# Nanobody designs against a Listeria grayi ArsR regulator

The target is an ArsR family transcriptional regulator from Listeria grayi.

Target sequence: MDNLSALSKKRLLTFFQALADPIRLDIFLCLLEEKQRRVTENKYHISKSTLSHHIKVLKNAKLIAVQKEGTTHIYSIHPDFKANRELLFTVLKGREETLYEE

Starting nanobody, numbered sequentially along the chain: QVQLVETGGGLVQAGGSLRLSCATSGFDFYFYLLGWYRQAPGKERELVASILGDGSTKYADSVKGRFTISRDNAKNTISLEMNSLKPDDTAVYYCNIRSLAHPGTQNWGQGTQVTVSS

A model of the two together, with the target as the first chain:
């Protein structure tokens, strides 16, 4: 995937729309920290079909990748997005000052 | 779970130097605020220096110009080079990692004692 700052307006909207949901945002942030490789509906108190929808939206936006290992799905940040992490870092950097106040 | 191990503390004469190191257990620093804090007896823990994933840094006024924070992403280490040490720098120094993505998530090392004699 090209540098996010160089993406067309349409591609950029696709990224933001995919993350404009509390559950999808949390899934993405948890994977970004590499703290989990599985995602289950139980964590979010939603149906399996609702989780599948969220995963499909993230996958279609090329924010996450899915790999099947036996009967288990393993999730990770999409390799192309990992190379373009700087935009998300810039947004999250805005939280820096709140961390010091704790 | 991230494991943090500080090394490099000890006893040093005023005007001397020490280099603290913090080994981490193999995670990507990029979305974290990495820092050194210190706590002297009877005082609150205070920020000494911090570094972000883009390399930007911050320093407490009391150490600016004397201390340098750095990181080595390949070795998963954070370092604090301390020069021109003063007795007031005597404290336990802690390595800290805080998540930008999940602000309530942070990890502390066990601490390493730095003692500066006059």
């Amino acid at each position: 995937m090209d540098n996010l700052s160089a993406l067309s307006k349409k591609r950029l909207l696709t990224f933001f729309q995919a993350l404009a949901d509390p559950i999808r945002l949390d899934i993405f942030l948890c994977l970004l920290e590499e703290k989990q490789r599985r995602v289950t509906e139980n964590k979010y108190h939603i149906s399996k079909s609702t989780l599948s929808h969220h995963i499909k939206v993230l996958k279609n936006a090329k924010l996450i990748a899915v790999q099947k290992e036996g009967t288990t799905h393993i999730y990770s940040i999409h390799p192309d997005f990992k190379a373009n992490r700087e935009l998300l870092f810039t947004v999250l950097k805005g939280r820096e000052e709140t961390l010091y106040e704790e | 779970q991230v494991q943090l191990v500080e090394t490099g503390g000890g006893l040093v004469q005023a005007g001397g130097s020490l280099r603290l190191s913090c080994a981490t257990s193999g995670f990507d620093f990029y979305f974290y605020l990495l820092g050194w804090y210190r706590q002297a007896p009877g005082k609150e823990r205070e920020l000494v220096a911090s570094i972000l994933g883009d390399g930007s840094t911050k320093y407490a006024d009391s150490v600016k110009g004397r201390f340098t924070i750095s990181r080595d992403n390949a070795k998963n280490t954070i370092s604090l080079e301390m020069n021109s040490l003063k007795p007031d720098d005597t404290a336990v120094y802690y390595c800290n990692i805080r998540s930008l993505a999940h602000p309530g998530t942070q990890n502390w090392g066990q601490g390493t004692q730095v003692t500066v004699s006059s």

All structures here are computed, and the effects on binding are estimates that no experiment has tested.

1. The first design combines Phe31Val and Leu33Ile in CDR1, and predicted affinity is far lower than for the starting nanobody. The binder's Phe31 lies against target Leu32, Arg85, Leu88, Phe89 and Leu92, a largely hydrophobic patch, while its Leu33 meets target Glu96, Leu99 and Tyr100. The variant cannot be placed reliably. Valine may be too small for the patch, but the edits are not separated. The starting design remains the incumbent.

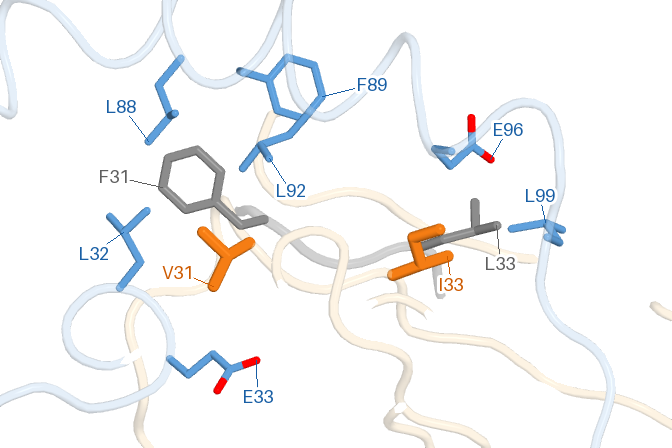
Phe31Val and Leu33Ile near target Leu32, Phe89, Leu92 and Glu96, with old side chains gray, new ones orange and target residues blue. These views use one predicted model apiece and draw its polar contacts as dashes; the text counts only contacts that most of the models share.

2. Phe31Asn in CDR1 comes with Leu52His in CDR2. The predicted effect is strongly negative, and both are dropped. Asparagine offers a small polar amide to the patch that held the phenyl ring, and histidine replaces a leucine resting against target Lys93 and Glu96. No dependable binding mode emerges, so lost hydrophobic contact is only a plausible explanation.

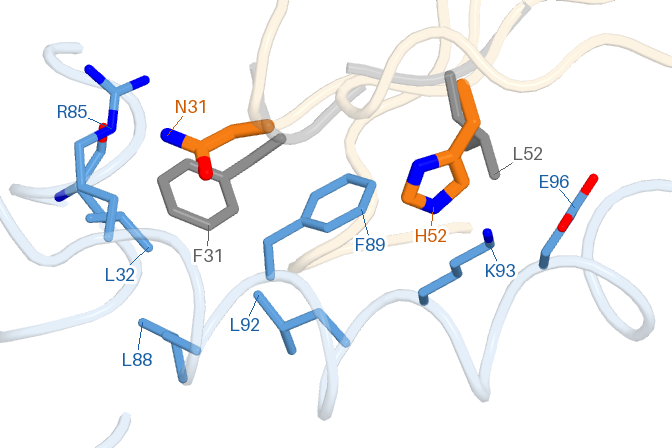
Phe31Asn and Leu52His laid onto the earlier pose, near target Leu88, Phe89, Lys93 and Glu96.

3. Tyr30His, alone in CDR1, is expected to reduce affinity sharply. The incumbent's tyrosine lies against target Arg85 and Phe89, partners that suit a broad aromatic face. With histidine the complex is uncertain, which suggests that a smaller, more polar ring is a poor substitute. Tyr30 stays.

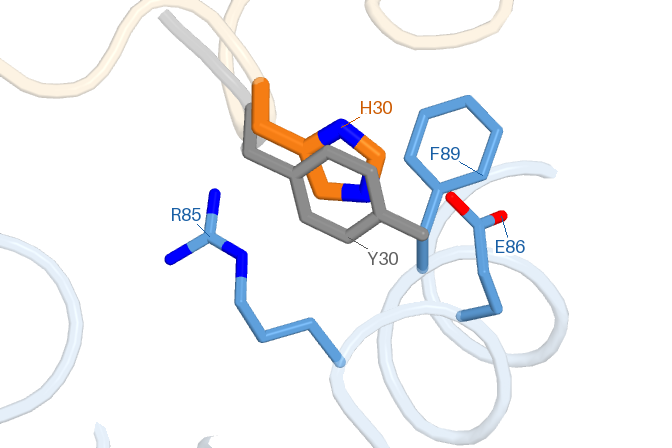
Tyr30His beside target Arg85, Glu86 and Phe89.

4. Tyr32Phe and Leu33His in CDR1 join His102Arg in CDR3, and predicted affinity rises. The binder's Phe32 touches target Glu33 as the tyrosine did. His33 only grazes target Glu96, giving up leucine's contacts with Leu99 and Tyr100. Arg102 loses contact with target Leu29 but keeps Cys30, and turns a hydrogen bond with Glu33 into a salt bridge, although it also approaches the like-charged Lys43.

Elsewhere, the backbones of binder Gly26 and Asn73 gain hydrogen bonds to target Lys35, and that of Asp28 to target Glu33, while binder Leu47 and Ser50 leave target Tyr100. The charge pairing and backbone bonds may outweigh the losses, though no single edit can be credited. This design becomes the incumbent.

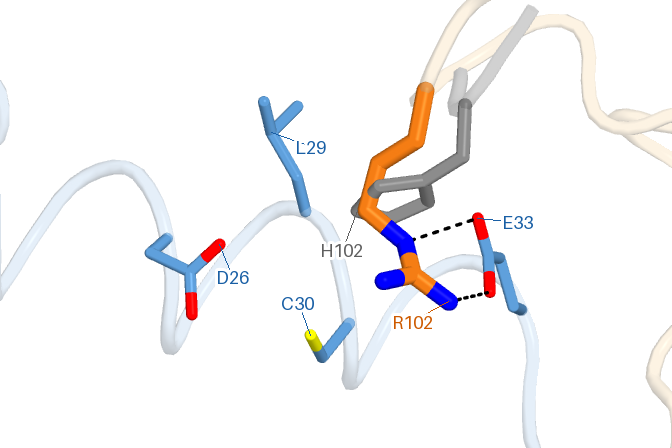
His102Arg among target Asp26, Leu29, Cys30 and Glu33.

5. With Tyr30Gly in CDR1, predicted affinity falls steeply. Glycine removes the side chain that covered target Arg85 and Phe89 and makes the loop more flexible, and the model finds no convincing arrangement. Together with the histidine result, this points to a need for the large ring, which is retained.

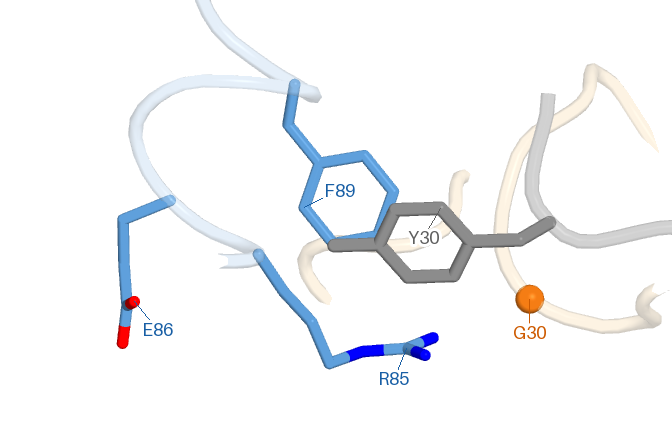
Tyr30Gly with target Arg85, Glu86 and Phe89.

6. Ala101Val in CDR3 leaves predicted affinity essentially unchanged. The incumbent's alanine touches target Leu29 and Leu32, and its backbone hydrogen-bonds to Arg95. Valine keeps Leu32 and reaches Glu33 and Leu92, but loses Leu29 and the backbone bond. Next door, binder Arg102 gains a salt bridge to target Asp26 and leaves Cys30. Gains and losses appear to cancel, and the edit is not carried forward.

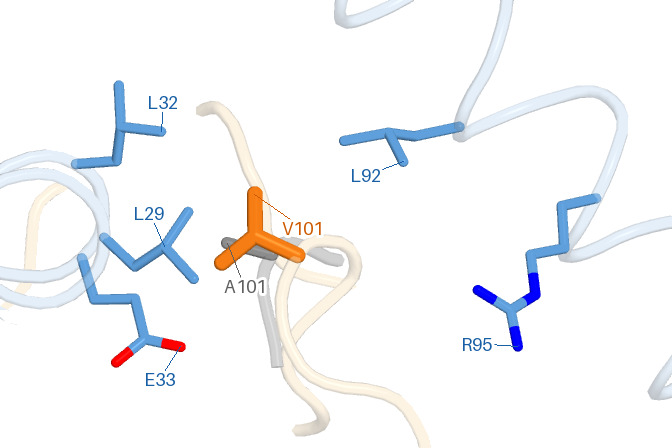
Ala101Val near target Leu29, Leu32, Glu33, Leu92 and Arg95.

7. The design with Pro103Leu in CDR3 is far inferior by the score. Leucine keeps proline's contacts with target Arg95 and Leu99 and adds Glu96. Binder His33 gains a hydrogen bond to target Glu96, while binder Asp54 loses its salt bridge to target Lys93. These changes hardly explain so large a drop, and proline may matter because it restrains the loop. It stays.

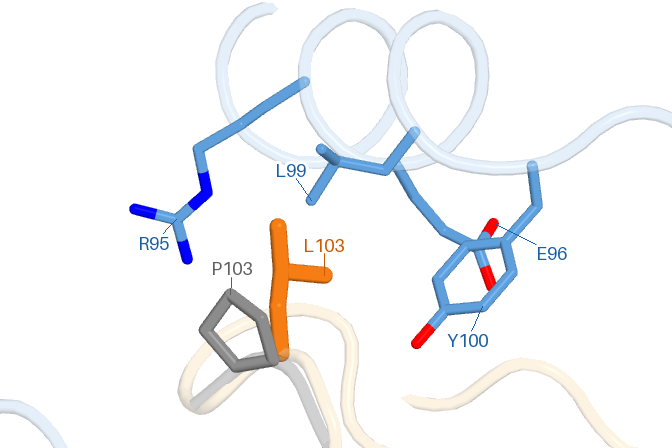
Pro103Leu beside target Arg95, Glu96, Leu99 and Tyr100.

8. Ala101Tyr in CDR3 has a large negative predicted effect and is discarded. The variant has no trustworthy placement on the target. Valine was tolerated here, so the space by target Leu29 and Leu32 seems to accept some added bulk, but probably not a long, rigid ring with a polar tip.

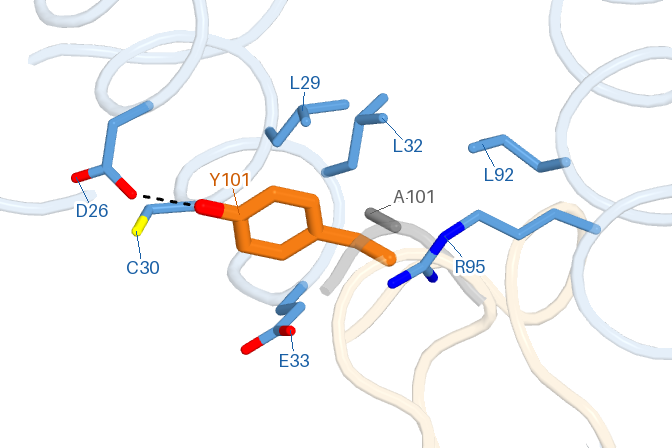
Ala101Tyr with target Leu29, Leu32, Glu33, Leu92 and Arg95.

9. Leu52Tyr in CDR2 is expected to enhance affinity. In the incumbent, the leucine contacts target Phe89 and Lys93. Tyrosine keeps both, extends to Glu96 and hydrogen-bonds to it. A ring with a hydroxyl seems well suited to this border between nonpolar and charged surface. Binder His33 also gains a hydrogen bond to target Glu96, and binder Ser56 one to target Lys93. Binder Asn76 loses its bond to target Lys35, but Arg102 is no longer close to target Lys43. The incumbent now carries Tyr52.

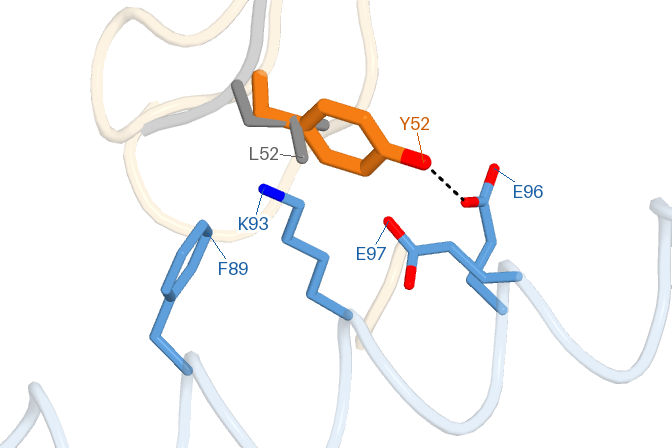
Leu52Tyr among target Phe89, Lys93, Glu96 and Glu97.

10. Predicted affinity is higher with Phe27Leu in CDR1, and the edit is kept. Both side chains only brush target Glu33, Glu34 and Lys35, and the other change is a lost salt bridge between binder Lys58 and target Glu101. The contacts do not explain the gain. Leucine may better support the loop between binder Gly26 and Asp28, whose backbones bond to the target.

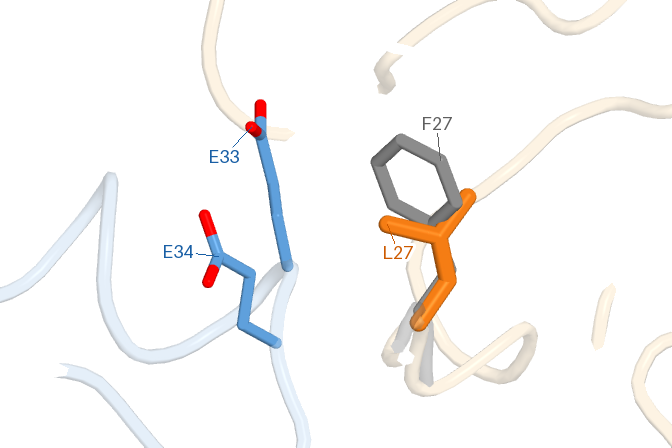
Phe27Leu near target Glu33 and Glu34.

11. Leu27Tyr, Tyr52Leu and Ala101Gly alter all three CDRs, and the design is markedly inferior by the score. No reliable complex is obtained. Returning position 52 to leucine removes the hydroxyl that bonded to target Glu96, glycine removes the methyl group facing target Leu29 and Leu32, and position 27 becomes aromatic again. Any of these could contribute, and none is adopted.

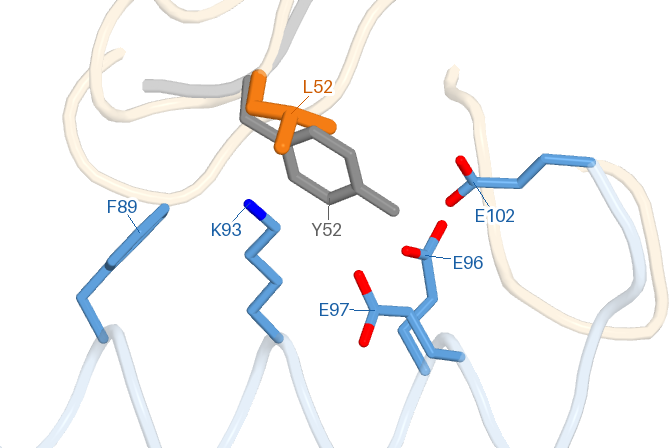
Tyr52Leu laid onto the earlier pose, with target Phe89, Lys93 and Glu96.

12. For Leu27Ala in CDR1, predicted affinity is lower. Alanine still skims target Glu33 and Lys35 but no longer Glu34, and binder Asn76 regains a hydrogen bond to target Lys35. So little changes at the interface that the cause may lie within the nanobody, where a methyl group could leave the loop poorly supported. Leu27 remains.

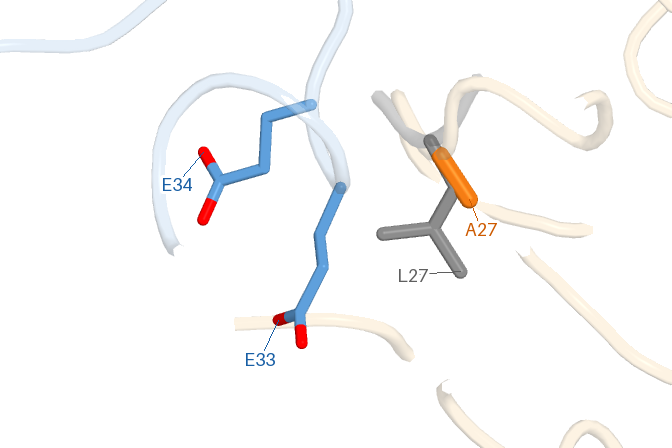
Leu27Ala beside target Glu33 and Glu34.

13. Leu27Tyr, now on its own, is expected to reduce affinity and is set aside. Tyrosine makes the same glancing contacts with target Glu33, Glu34 and Lys35, so these offer no explanation. Leucine outranks alanine, phenylalanine and tyrosine, suggesting a preference for a medium aliphatic side chain. The loss is smaller than in design 11, where the other edits probably added to the damage.

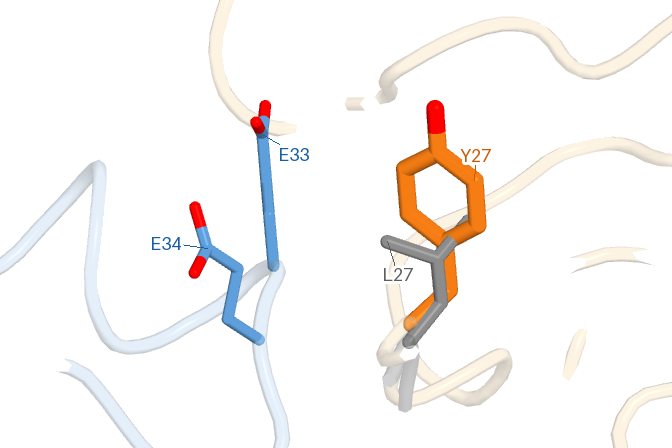
Leu27Tyr with target Glu33 and Glu34.

14. Arg98Ile in CDR3 makes predicted affinity fall sharply. The incumbent's arginine forms a salt bridge with target Glu96 and lies against target Tyr100. Isoleucine has neither the charge nor the reach, a likely reason why the variant's position on the target is unresolved. The incumbent keeps Arg98.

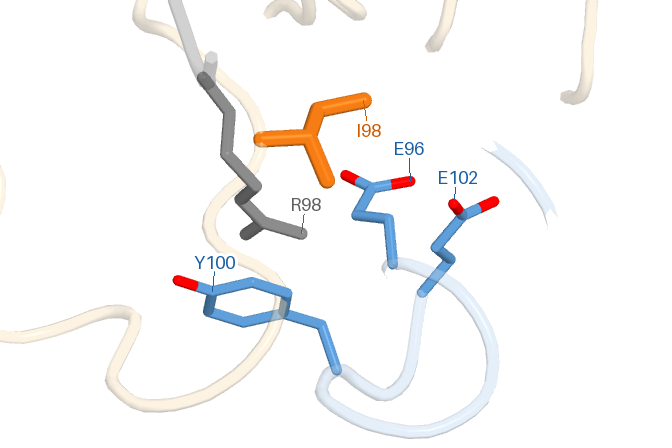
Arg98Ile laid onto the earlier pose, near target Glu96, Tyr100 and Glu102.

15. Phe31Leu in CDR1 is paired with Ala101Leu in CDR3. Predicted affinity is much lower, and neither edit is kept. Both positions border target Leu32, and both remain hydrophobic, yet no credible binding mode results. Shape may therefore matter: leucine could underfill the site of the phenyl ring, crowd that of the alanine, or both.

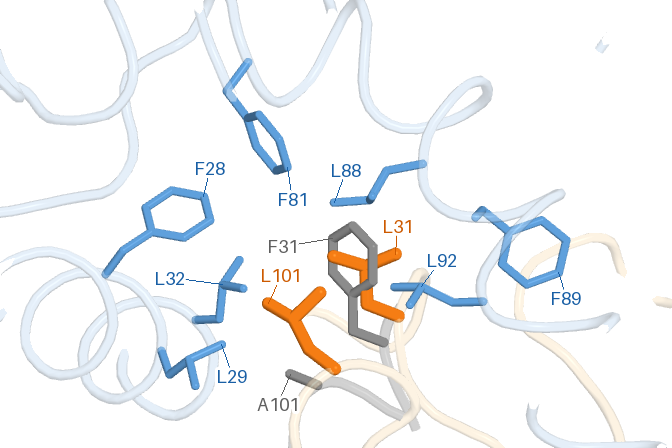
Ala101Leu and Phe31Leu around target Leu29, Leu32, Leu88, Phe89 and Leu92.

16. His33Lys in CDR1 comes with Ala101Ile in CDR3, and the predicted effect is positive. The binder's histidine hydrogen-bonded to target Glu96 and Glu102, and lysine forms salt bridges with both, matching this acidic area. Ile101 keeps alanine's contacts with target Leu29 and Leu32 and adds Glu33. Unlike valine, it also preserves the backbone bond to target Arg95. Binder Arg102 gains a salt bridge to target Asp26, and framework Tyr37 comes against target Glu102. Better charge matching and fuller packing could each contribute, and both edits enter the incumbent.

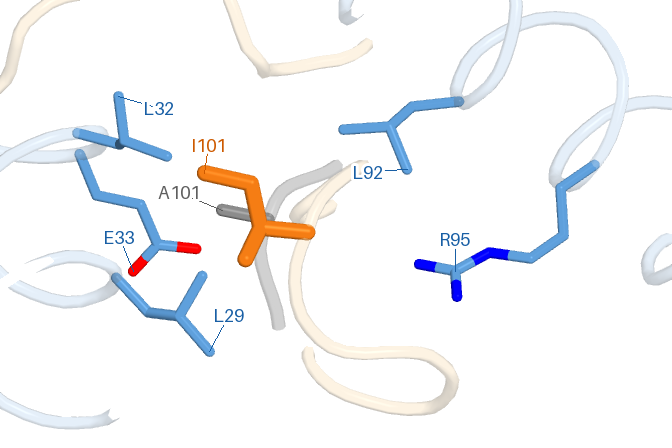
Ala101Ile among target Leu29, Leu32, Glu33, Leu92 and Arg95.

17. Gly26Pro in CDR1 is expected to reduce affinity greatly. Glycine makes a backbone-to-backbone hydrogen bond with target Lys35, whereas proline only grazes Glu34 and Lys35. Proline lacks an amide hydrogen and restricts backbone angles, either of which could break that bond. Binder Ala74 also loses its backbone bond to target Lys35, and Asp28 its salt bridge to target Lys82. New contacts from binder Asn76 to target Lys35 and binder Leu47 to target Glu102 apparently do not compensate. Gly26 stays.

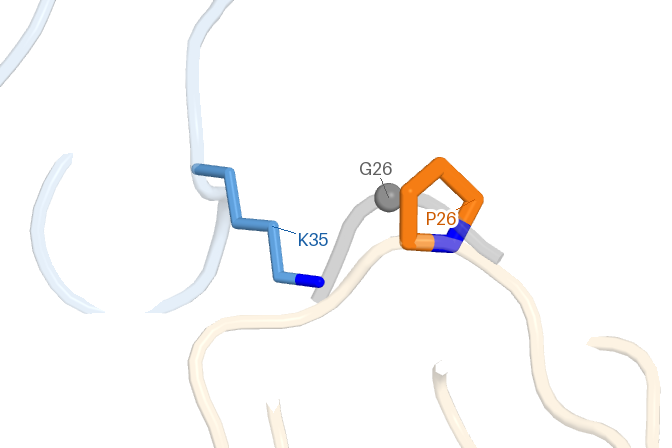
Gly26Pro next to target Lys35.

18. With Tyr30Gln and Phe31Gln in CDR1 and Arg98Lys in CDR3, predicted affinity is far lower. Gln30 keeps target Phe89 but loses Arg85. Gln31 trades the whole hydrophobic patch for a hydrogen bond to the backbone of target Arg85. Lys98, despite its charge, makes no persistent contact, where arginine bridged target Glu96 and Glu102 and touched Tyr100. Binder Leu100 and Ile101 gain contact with target Leu92, but Asp28 loses target Lys82, and Tyr37 and Lys58 lose contacts with target Glu102. The blame cannot be divided among the edits, and the incumbent stands.

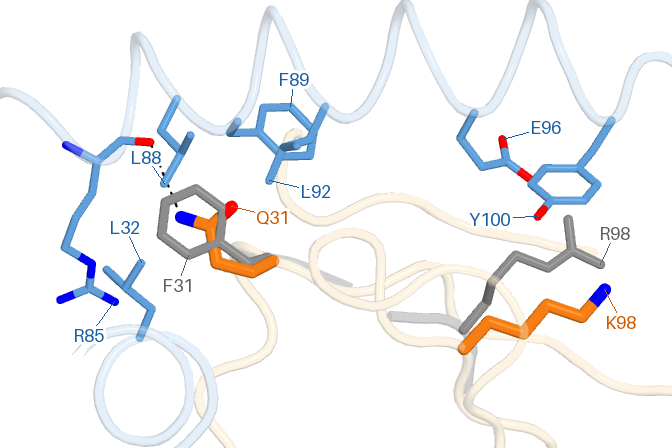
Phe31Gln and Arg98Lys with target Arg85, Phe89, Leu92, Glu96 and Tyr100.

The best overall is design 16, which differs from the start by Phe27Leu, Tyr32Phe, Leu33Lys, Leu52Tyr, Ala101Ile and His102Arg. Its predicted affinity is much higher than the starting nanobody's, and its interface is modeled with confidence.

Final sequence: QVQLVETGGGLVQAGGSLRLSCATSGLDFYFFKLGWYRQAPGKERELVASIYGDGSTKYADSVKGRFTISRDNAKNTISLEMNSLKPDDTAVYYCNIRSLIRPGTQNWGQGTQVTVSS

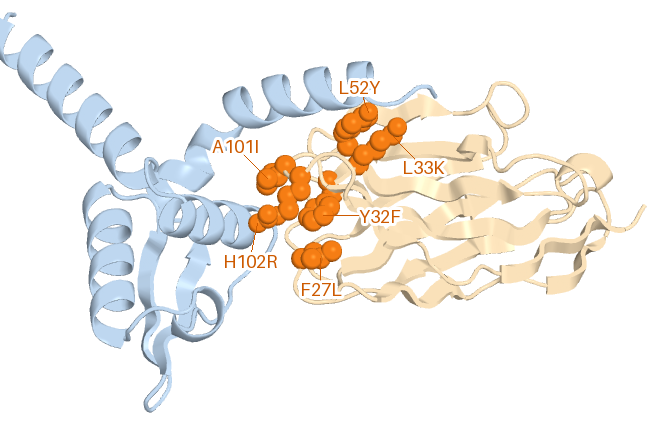
The final complex, with the target pale blue, the binder pale orange and side chains that differ from the start as orange spheres.

The predictions favor aromatic side chains over the target's hydrophobic patch: binder Tyr30 against Arg85 and Phe89, Phe31 against Leu32, Leu88, Phe89 and Leu92, and Tyr52 at the edge, where it can hydrogen-bond to Glu96. Around this patch they favor complementary charges. Binder Lys33 and Arg98 pair with target Glu96 and Glu102, binder Arg102 with target Asp26 and Glu33, binder Asp28 with target Lys82 and Arg85, and binder Asp54 with target Lys93. The support for Lys33, Arg102 and Ile101 comes only from combined edits.

For the binder's loops, the predictions favor Gly26 for its backbone bond to target Lys35, Leu27 beside it, Pro103 in CDR3, and a small or beta-branched aliphatic residue at 101. They argue against proline at 26, alanine or an aromatic at 27, smaller residues at 30, isoleucine at 98, tyrosine at 101 and leucine at 103. Replacing Phe31 also looks best avoided, although it was only tried alongside other edits.